Interviewer: The target is the B5 domain of the phenylalanine--tRNA ligase beta subunit from Brucella abortus biovar 1.

Target sequence: HTARVIDFPVTEVKRLTGLDVSYEDAFDILKRLGFGVEGDGKTIRATVPSWRGDVEGKADLVEEVMRIHGINRIDP

Starting minibinder: QRLAKKFLNNMVKLYKKLKKDKKFRRVLSMVLNGEEIDVDVDDVDDEDLRFALRMLKRFPKPLRVFFKSYLSQ

Co-folded model of the target and the binder:
């Protein structure tokens, strides 16, 4: 099975979680988690690490970004 | 563990969209009853449904508290 590549519009984070996460933060989060990342300031082309068979689509990337960004924060 | 207000409001949007789905209702019922979720949530094709189910499984206690309050109104 070849590496999975997901085109990830960062606006999906807001759509699914309601959270405002910048492109730069989402990019850095995925990079630190071992994803291959490249992008244009709006959409990240994410290459899924071989050990992450559980990441199949954009919603799974939203979950990864949300988890690291910290949904435990209290929004003022 | 507190969940951000914006995240909780968005879970309501997902609930309104998904409340007729059999798997969503089953998993939400398990959360509301404090039961361990033993349903496979990863083989779901609909990305919005999969995300919602995974959030219910990942944060069962805070979502139980939230949805018990929301649904009692």
């Amino acid at each position: 099975h070849t590496a999975r590549v997901i085109d990830f519009p960062v606006t999906e984070v807001k759509r699914l979680t309601g959270l405002d996460v910048s492109y730069e933060d989402a990019f850095d989060i995925l990079k630190r988690l071992g994803f291959g990342v490249e992008g244009d300031g709006k959409t990240i082309r994410a290459t899924v690490p071989s050990w992450r068979g559980d990441v199949e689509g954009k919603a799974d990337l939203v979950e990864e970004v949300m988890r690291i960004h910290g949904i435990n924060r209290i929004d003022p | 563990q507190r969940l951000a207000k914006k995240f909780l409001n968005n879970m309501v949007k997902l609930y309104k969209k998904l409340k007729k789905d059999k798997k969503f209702r089953r998993v939400l019922s398990m959360v509301l009853n404090g039961e361990e979720i033993d349903v496979d949530v990863d083989d779901v094709d609909d990305e919005d449904l999969r995300f919602a189910l995974r959030m219910l499984k990942r944060f069962p206690k805070p979502l139980r508290v939230f949805f018990k309050s929301y649904l009692s109104q």

All structures and binding outcomes here are computed, not measured.

What happens on mutating binder phenylalanine 7 to leucine?

Designer: Phe7, in helix 1, rests against target Thr17 and Met66. Predicted affinity falls sharply from the starting design, our reference. No reliable binding pose emerges, perhaps because leucine cannot cover the surface that the aromatic ring does.

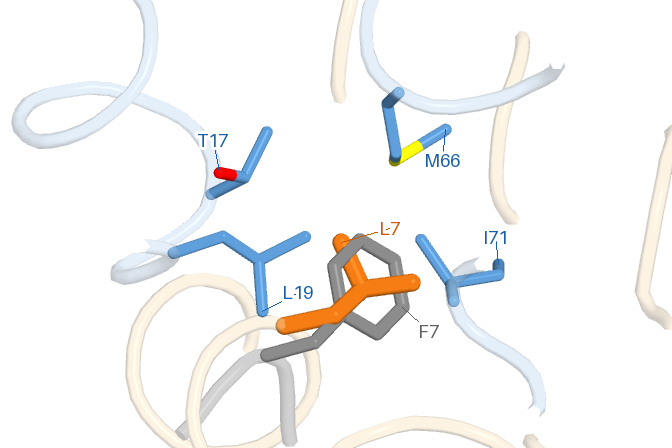
Phenylalanine 7 (gray) to leucine (orange), overlaid on the reference pose, with target Thr17 and Met66 in blue. These views use one predicted model apiece and draw its polar contacts as dashes; some don't hold up in repeat predictions, and the text doesn't count them.

Interviewer: And binder lysine 6 to histidine?

Designer: Lys6, also in helix 1, forms a salt bridge with target Asp20. The variant is a much poorer predicted binder, with no dependable placement. Histidine is shorter and mostly neutral, so it probably loses the charge pairing.

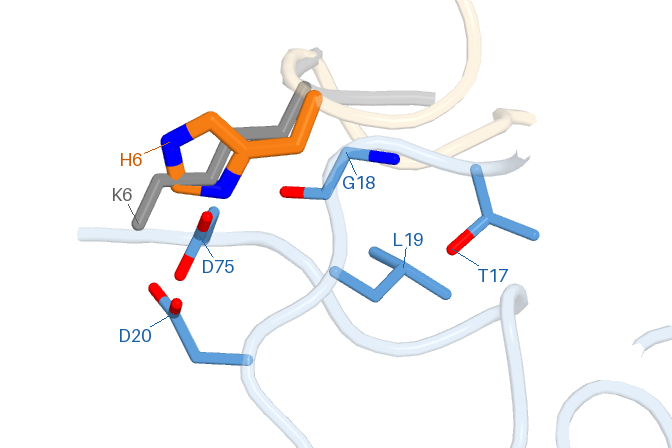
Lysine 6 to histidine, overlaid on the reference pose near target Asp20.

Interviewer: What about binder arginine 54 to tyrosine?

Designer: From helix 3, Arg54 pairs with target Glu63. The mutation is predicted to be very harmful, leaving the complex uncertain. A neutral ring presumably cannot replace a positive charge beside this acidic patch.

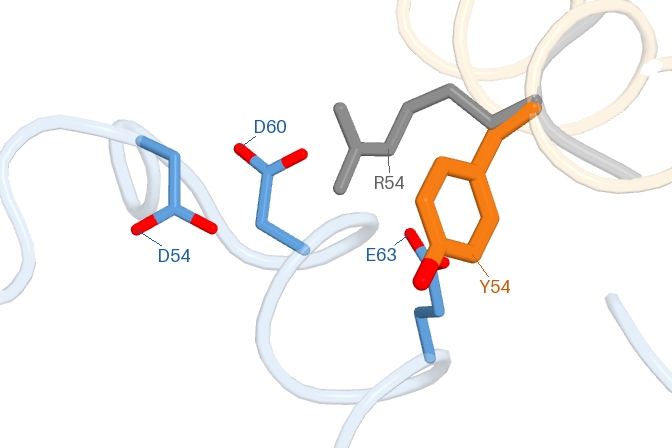
Arginine 54 to tyrosine, overlaid on the reference pose near target Asp60 and Glu63.

Interviewer: How does binder aspartate 48 to tryptophan fare?

Designer: Asp48, in helix 3, makes a salt bridge to target Arg15. This variant underperforms badly in silico and has no trustworthy pose. Lost charge, added bulk or both could be responsible.

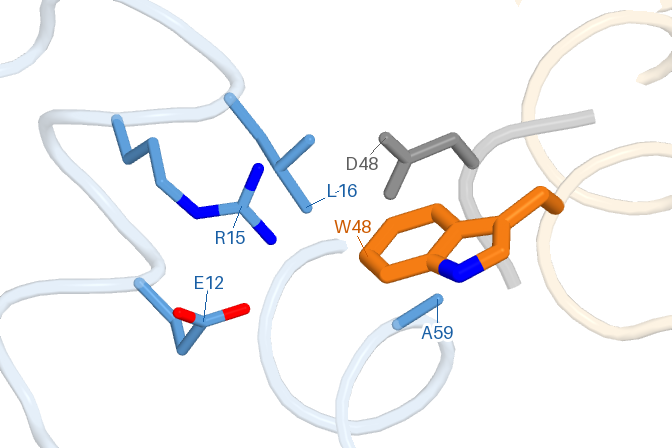
Aspartate 48 to tryptophan, near target Arg15 and Leu16.

Interviewer: Suppose the binder combines arginine 2 to valine, phenylalanine 7 to valine and phenylalanine 51 to serine.

Designer: Arg2, in a loop, grazes target Ile71, Asn72 and Ile74, while Phe7 meets Thr17 and Met66. Phe51, in helix 3, lies against target Leu16, Thr17, Val62 and Glu63. Predicted affinity falls steeply, and the binder's placement is unclear. Removing two rings likely strips away hydrophobic contact, though the mutations' effects cannot be separated.

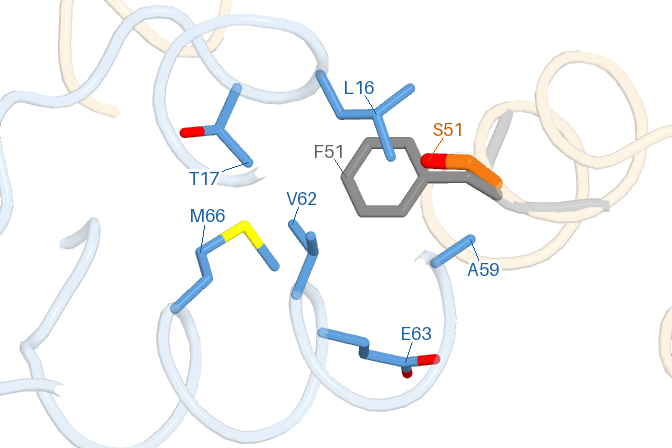
Phenylalanine 51 to serine, overlaid on the reference pose near target Leu16, Thr17 and Val62.

Interviewer: And binder arginine 58 to valine?

Designer: Arg58, in helix 3, sits near another positive charge, target Arg67. The variant is a better predicted binder and becomes the reference. Val58 only brushes target Glu63. Binder Arg54 gains packing against that glutamate, while binder Ala4 loses a backbone hydrogen bond to target Ile71. Reduced repulsion may help in this particular setting.

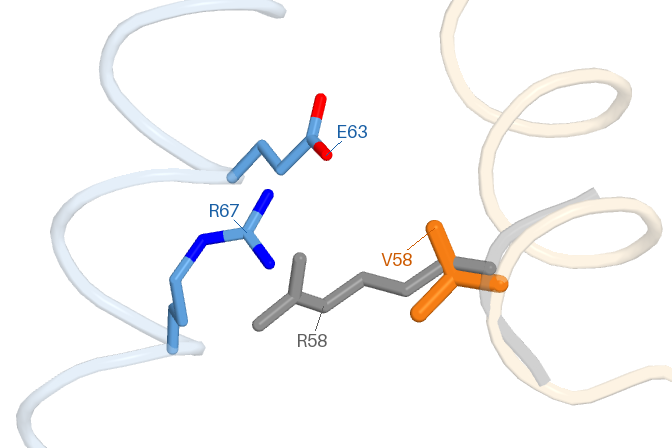
Arginine 58 to valine, near target Glu63 and Arg67.

Interviewer: What about binder asparagine 10 to tyrosine, lysine 13 to glutamine and glutamate 47 to valine together?

Designer: In helix 1, Asn10 hydrogen-bonds to the backbone of target Arg15 and Leu16 and touches Thr17 and Gly18, while Lys13 skims target Arg15. Glu47, in helix 3, contacts target Gly57 and Ala59 and hydrogen-bonds to the backbone of Lys58 and Ala59. The combination is predicted to be severely harmful. No convincing complex emerges, possibly because those hydrogen bonds are lost, but no single mutation can be blamed.

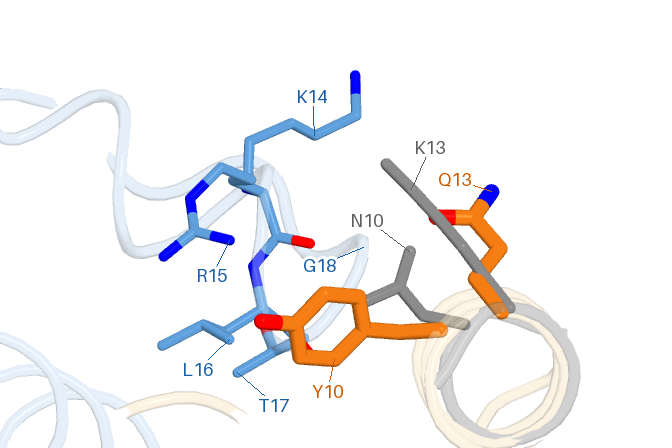
Asparagine 10 to tyrosine and lysine 13 to glutamine, overlaid on the reference pose near target Arg15 and Leu16.

Interviewer: And binder glutamate 47 to valine alone?

Designer: Glu47 holds the target backbone at Lys58 and Ala59. The result is a far poorer predicted binder, without a reliable pose. Valine's side chain cannot make those hydrogen bonds, which this reference seems to need.

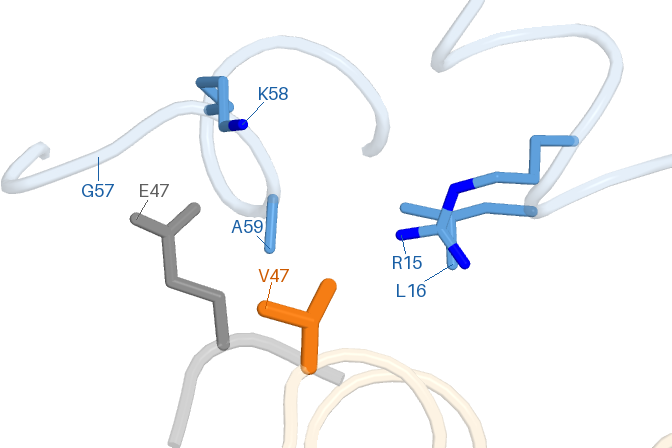
Glutamate 47 to valine, near target Gly57, Lys58 and Ala59.

Interviewer: What does binder leucine 14 to tyrosine do?

Designer: Leu14, in helix 1, makes only glancing contact with target Leu16. Predicted affinity falls a long way, and the pose is uncertain. The larger ring might crowd the interface or disturb the binder's own packing.

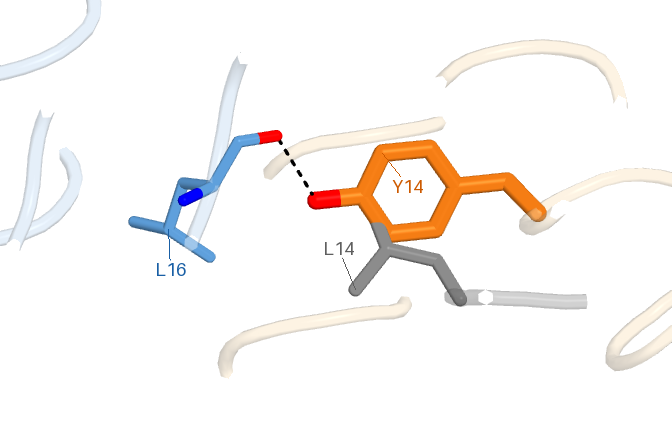
Leucine 14 to tyrosine, beside target Leu16.

Interviewer: How about binder aspartate 48 to alanine?

Designer: Asp48 is the partner of target Arg15. The variant underperforms heavily in silico, with no clear docking position. Since small and large replacements both suffer, the lost salt bridge is the likeliest common cause.

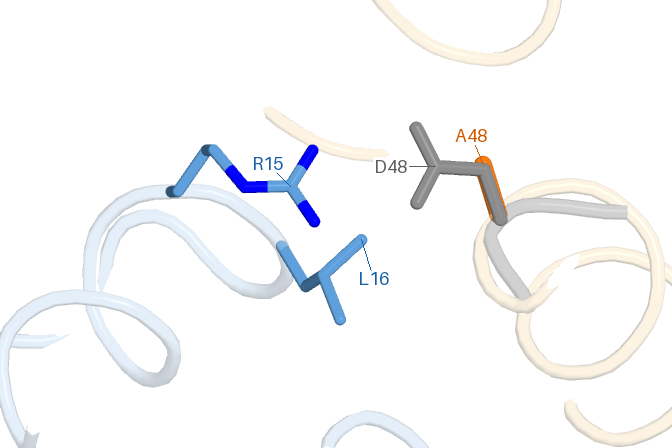
Aspartate 48 to alanine, overlaid on the reference pose near target Arg15 and Leu16.

Interviewer: And binder methionine 30 to glutamine?

Designer: Met30, in helix 2, has no consistent contact with the target. The mutation is predicted to be very harmful, leaving no dependable pose. Interface contacts don't explain this, though a polar residue might unsettle the binder's fold.

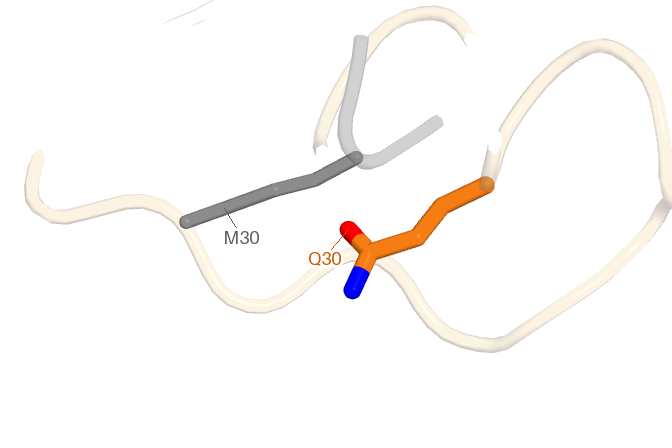
Methionine 30 to glutamine, with no target residue close enough to draw.

Interviewer: What about binder serine 69 to arginine?

Designer: Ser69, in helix 4, makes no lasting target contact. Predicted affinity rises, and this variant, which keeps Val58, becomes the reference. Arg69 has no steady target partner either, so the contacts leave the gain unexplained.

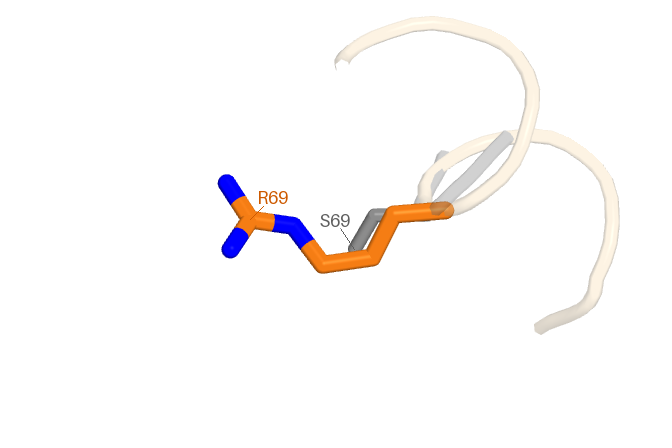
Serine 69 to arginine, with no target residue close enough to draw.

Interviewer: How does binder alanine 4 to arginine fare?

Designer: Ala4, in a loop, now lightly touches target Leu19. The variant is a much poorer predicted binder and cannot be placed reliably. A long, charged side chain may fit badly here, but so slight a contact offers little evidence.

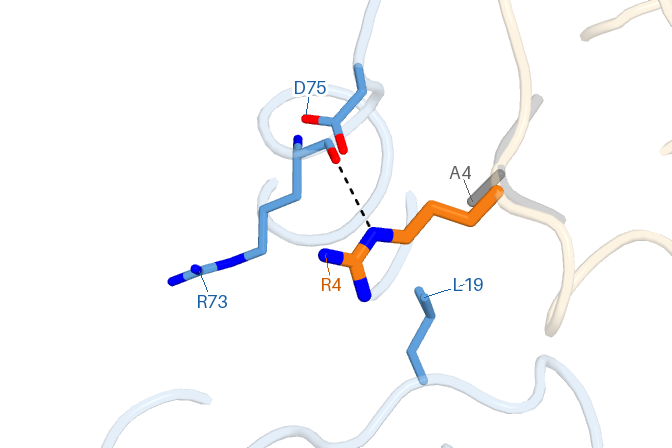
Alanine 4 to arginine, near target Leu19, Arg73 and Asp75.

Interviewer: And binder glutamate 47 to valine on the present reference?

Designer: Glu47 lies against target Lys58 and Ala59, still hydrogen-bonding to their backbone. Predicted affinity again falls sharply, with no credible pose. Binder Arg69 apparently does not make up for the missing bonds.

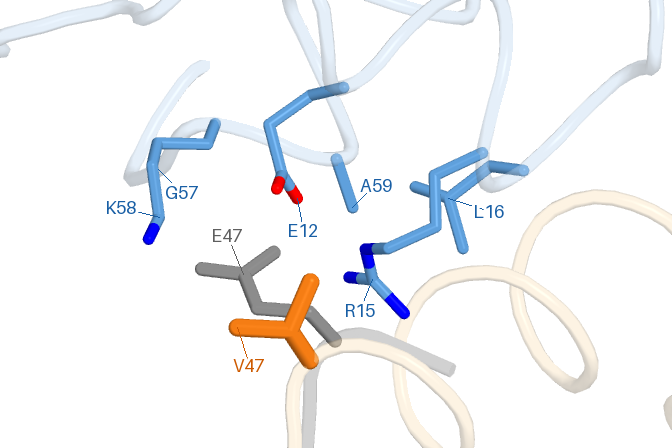
Glutamate 47 to valine, near target Lys58 and Ala59.

Interviewer: Suppose the binder combines glutamate 47 to valine, valine 58 to arginine and proline 60 to alanine.

Designer: Glu47 has those same backbone bonds, Val58 grazes target Glu63, and Pro60, in helix 4, has no regular target contact. This variant outperforms the reference in silico and replaces it. Val47 rests on target Ala59, and Ala60 finds no steady partner. The restored Arg58 now forms a salt bridge with target Glu63 and leans against Arg67 despite their like charges. Removing proline may let the backbone adjust so that this bridge offsets the lost hydrogen bonds, but no variant isolates that effect.

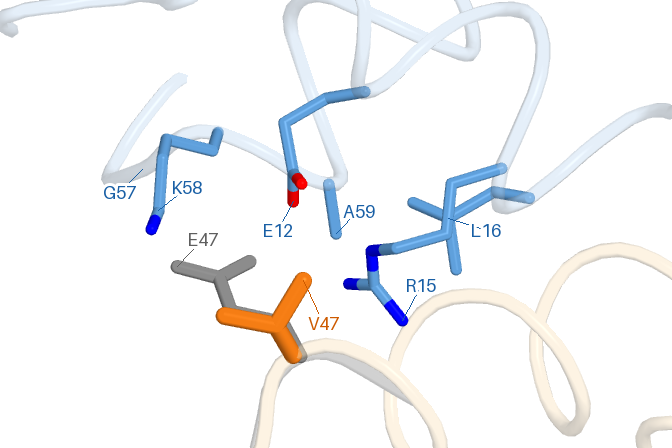
Glutamate 47 to valine, near target Leu16, Lys58 and Ala59.

Interviewer: What about binder asparagine 10 to aspartate?

Designer: Asn10 still hydrogen-bonds to the backbone of target Arg15 and Leu16. The mutation is predicted to be highly harmful, and the pose becomes uncertain. Aspartate has a similar shape but lacks the amide's hydrogen-bond donor, which the target's carbonyls probably require.

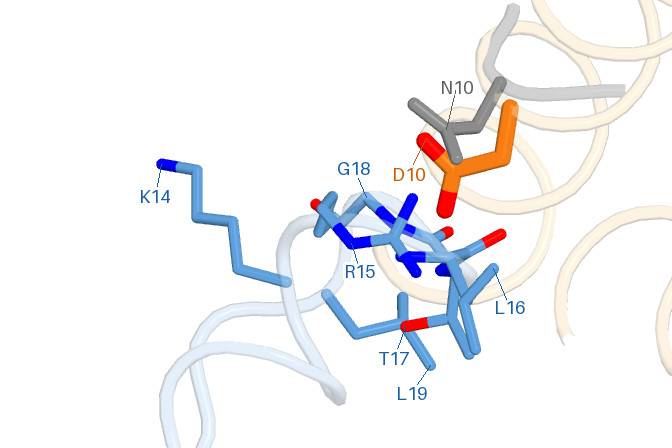
Asparagine 10 to aspartate, overlaid on the reference pose near target Arg15 and Leu16.

Interviewer: Which design is best overall?

Designer: The one carrying glutamate 47 to valine, proline 60 to alanine and serine 69 to arginine, with its original Arg58 restored. It is a far better predicted binder than the start, and its interface is modelled with confidence.

Final sequence: QRLAKKFLNNMVKLYKKLKKDKKFRRVLSMVLNGEEIDVDVDDVDDVDLRFALRMLKRFAKPLRVFFKRYLSQ

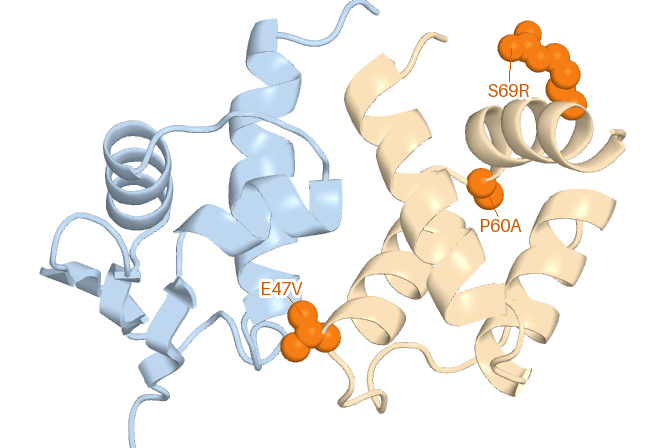
The final complex, with the target pale blue, the binder pale orange and side chains that differ from the start as orange spheres.

Interviewer: What does this target want from a binder?

Designer: The predictions favor a hydrophobic center built mainly from helices 1 and 3. Binder Phe7 covers target Thr17 and Met66, and binder Phe51 covers Leu16, Thr17 and Val62, though Phe51 is never mutated alone. Binder Met55 and Phe59 add packing on target Met66.

Around that center, they favor an amide at binder position 10 for the target backbone, and complementary charges: binder Lys6 for target Asp20, Asp48 for Arg15, Arg50 for Glu56 and Asp60, and Arg54 and Arg58 for Glu63.

In the binder, they disfavor shrinking Phe7, making position 10 acidic, and removing the charge at 6, 48 or 54. They also disfavor Arg4, Tyr14 and Gln30, even though the original residues there have little or no target contact. Positions 47 and 58 depend on context: valine at 58 is predicted to help while Glu47 is present, whereas valine at 47 is favored only in the company of Arg58 and Ala60.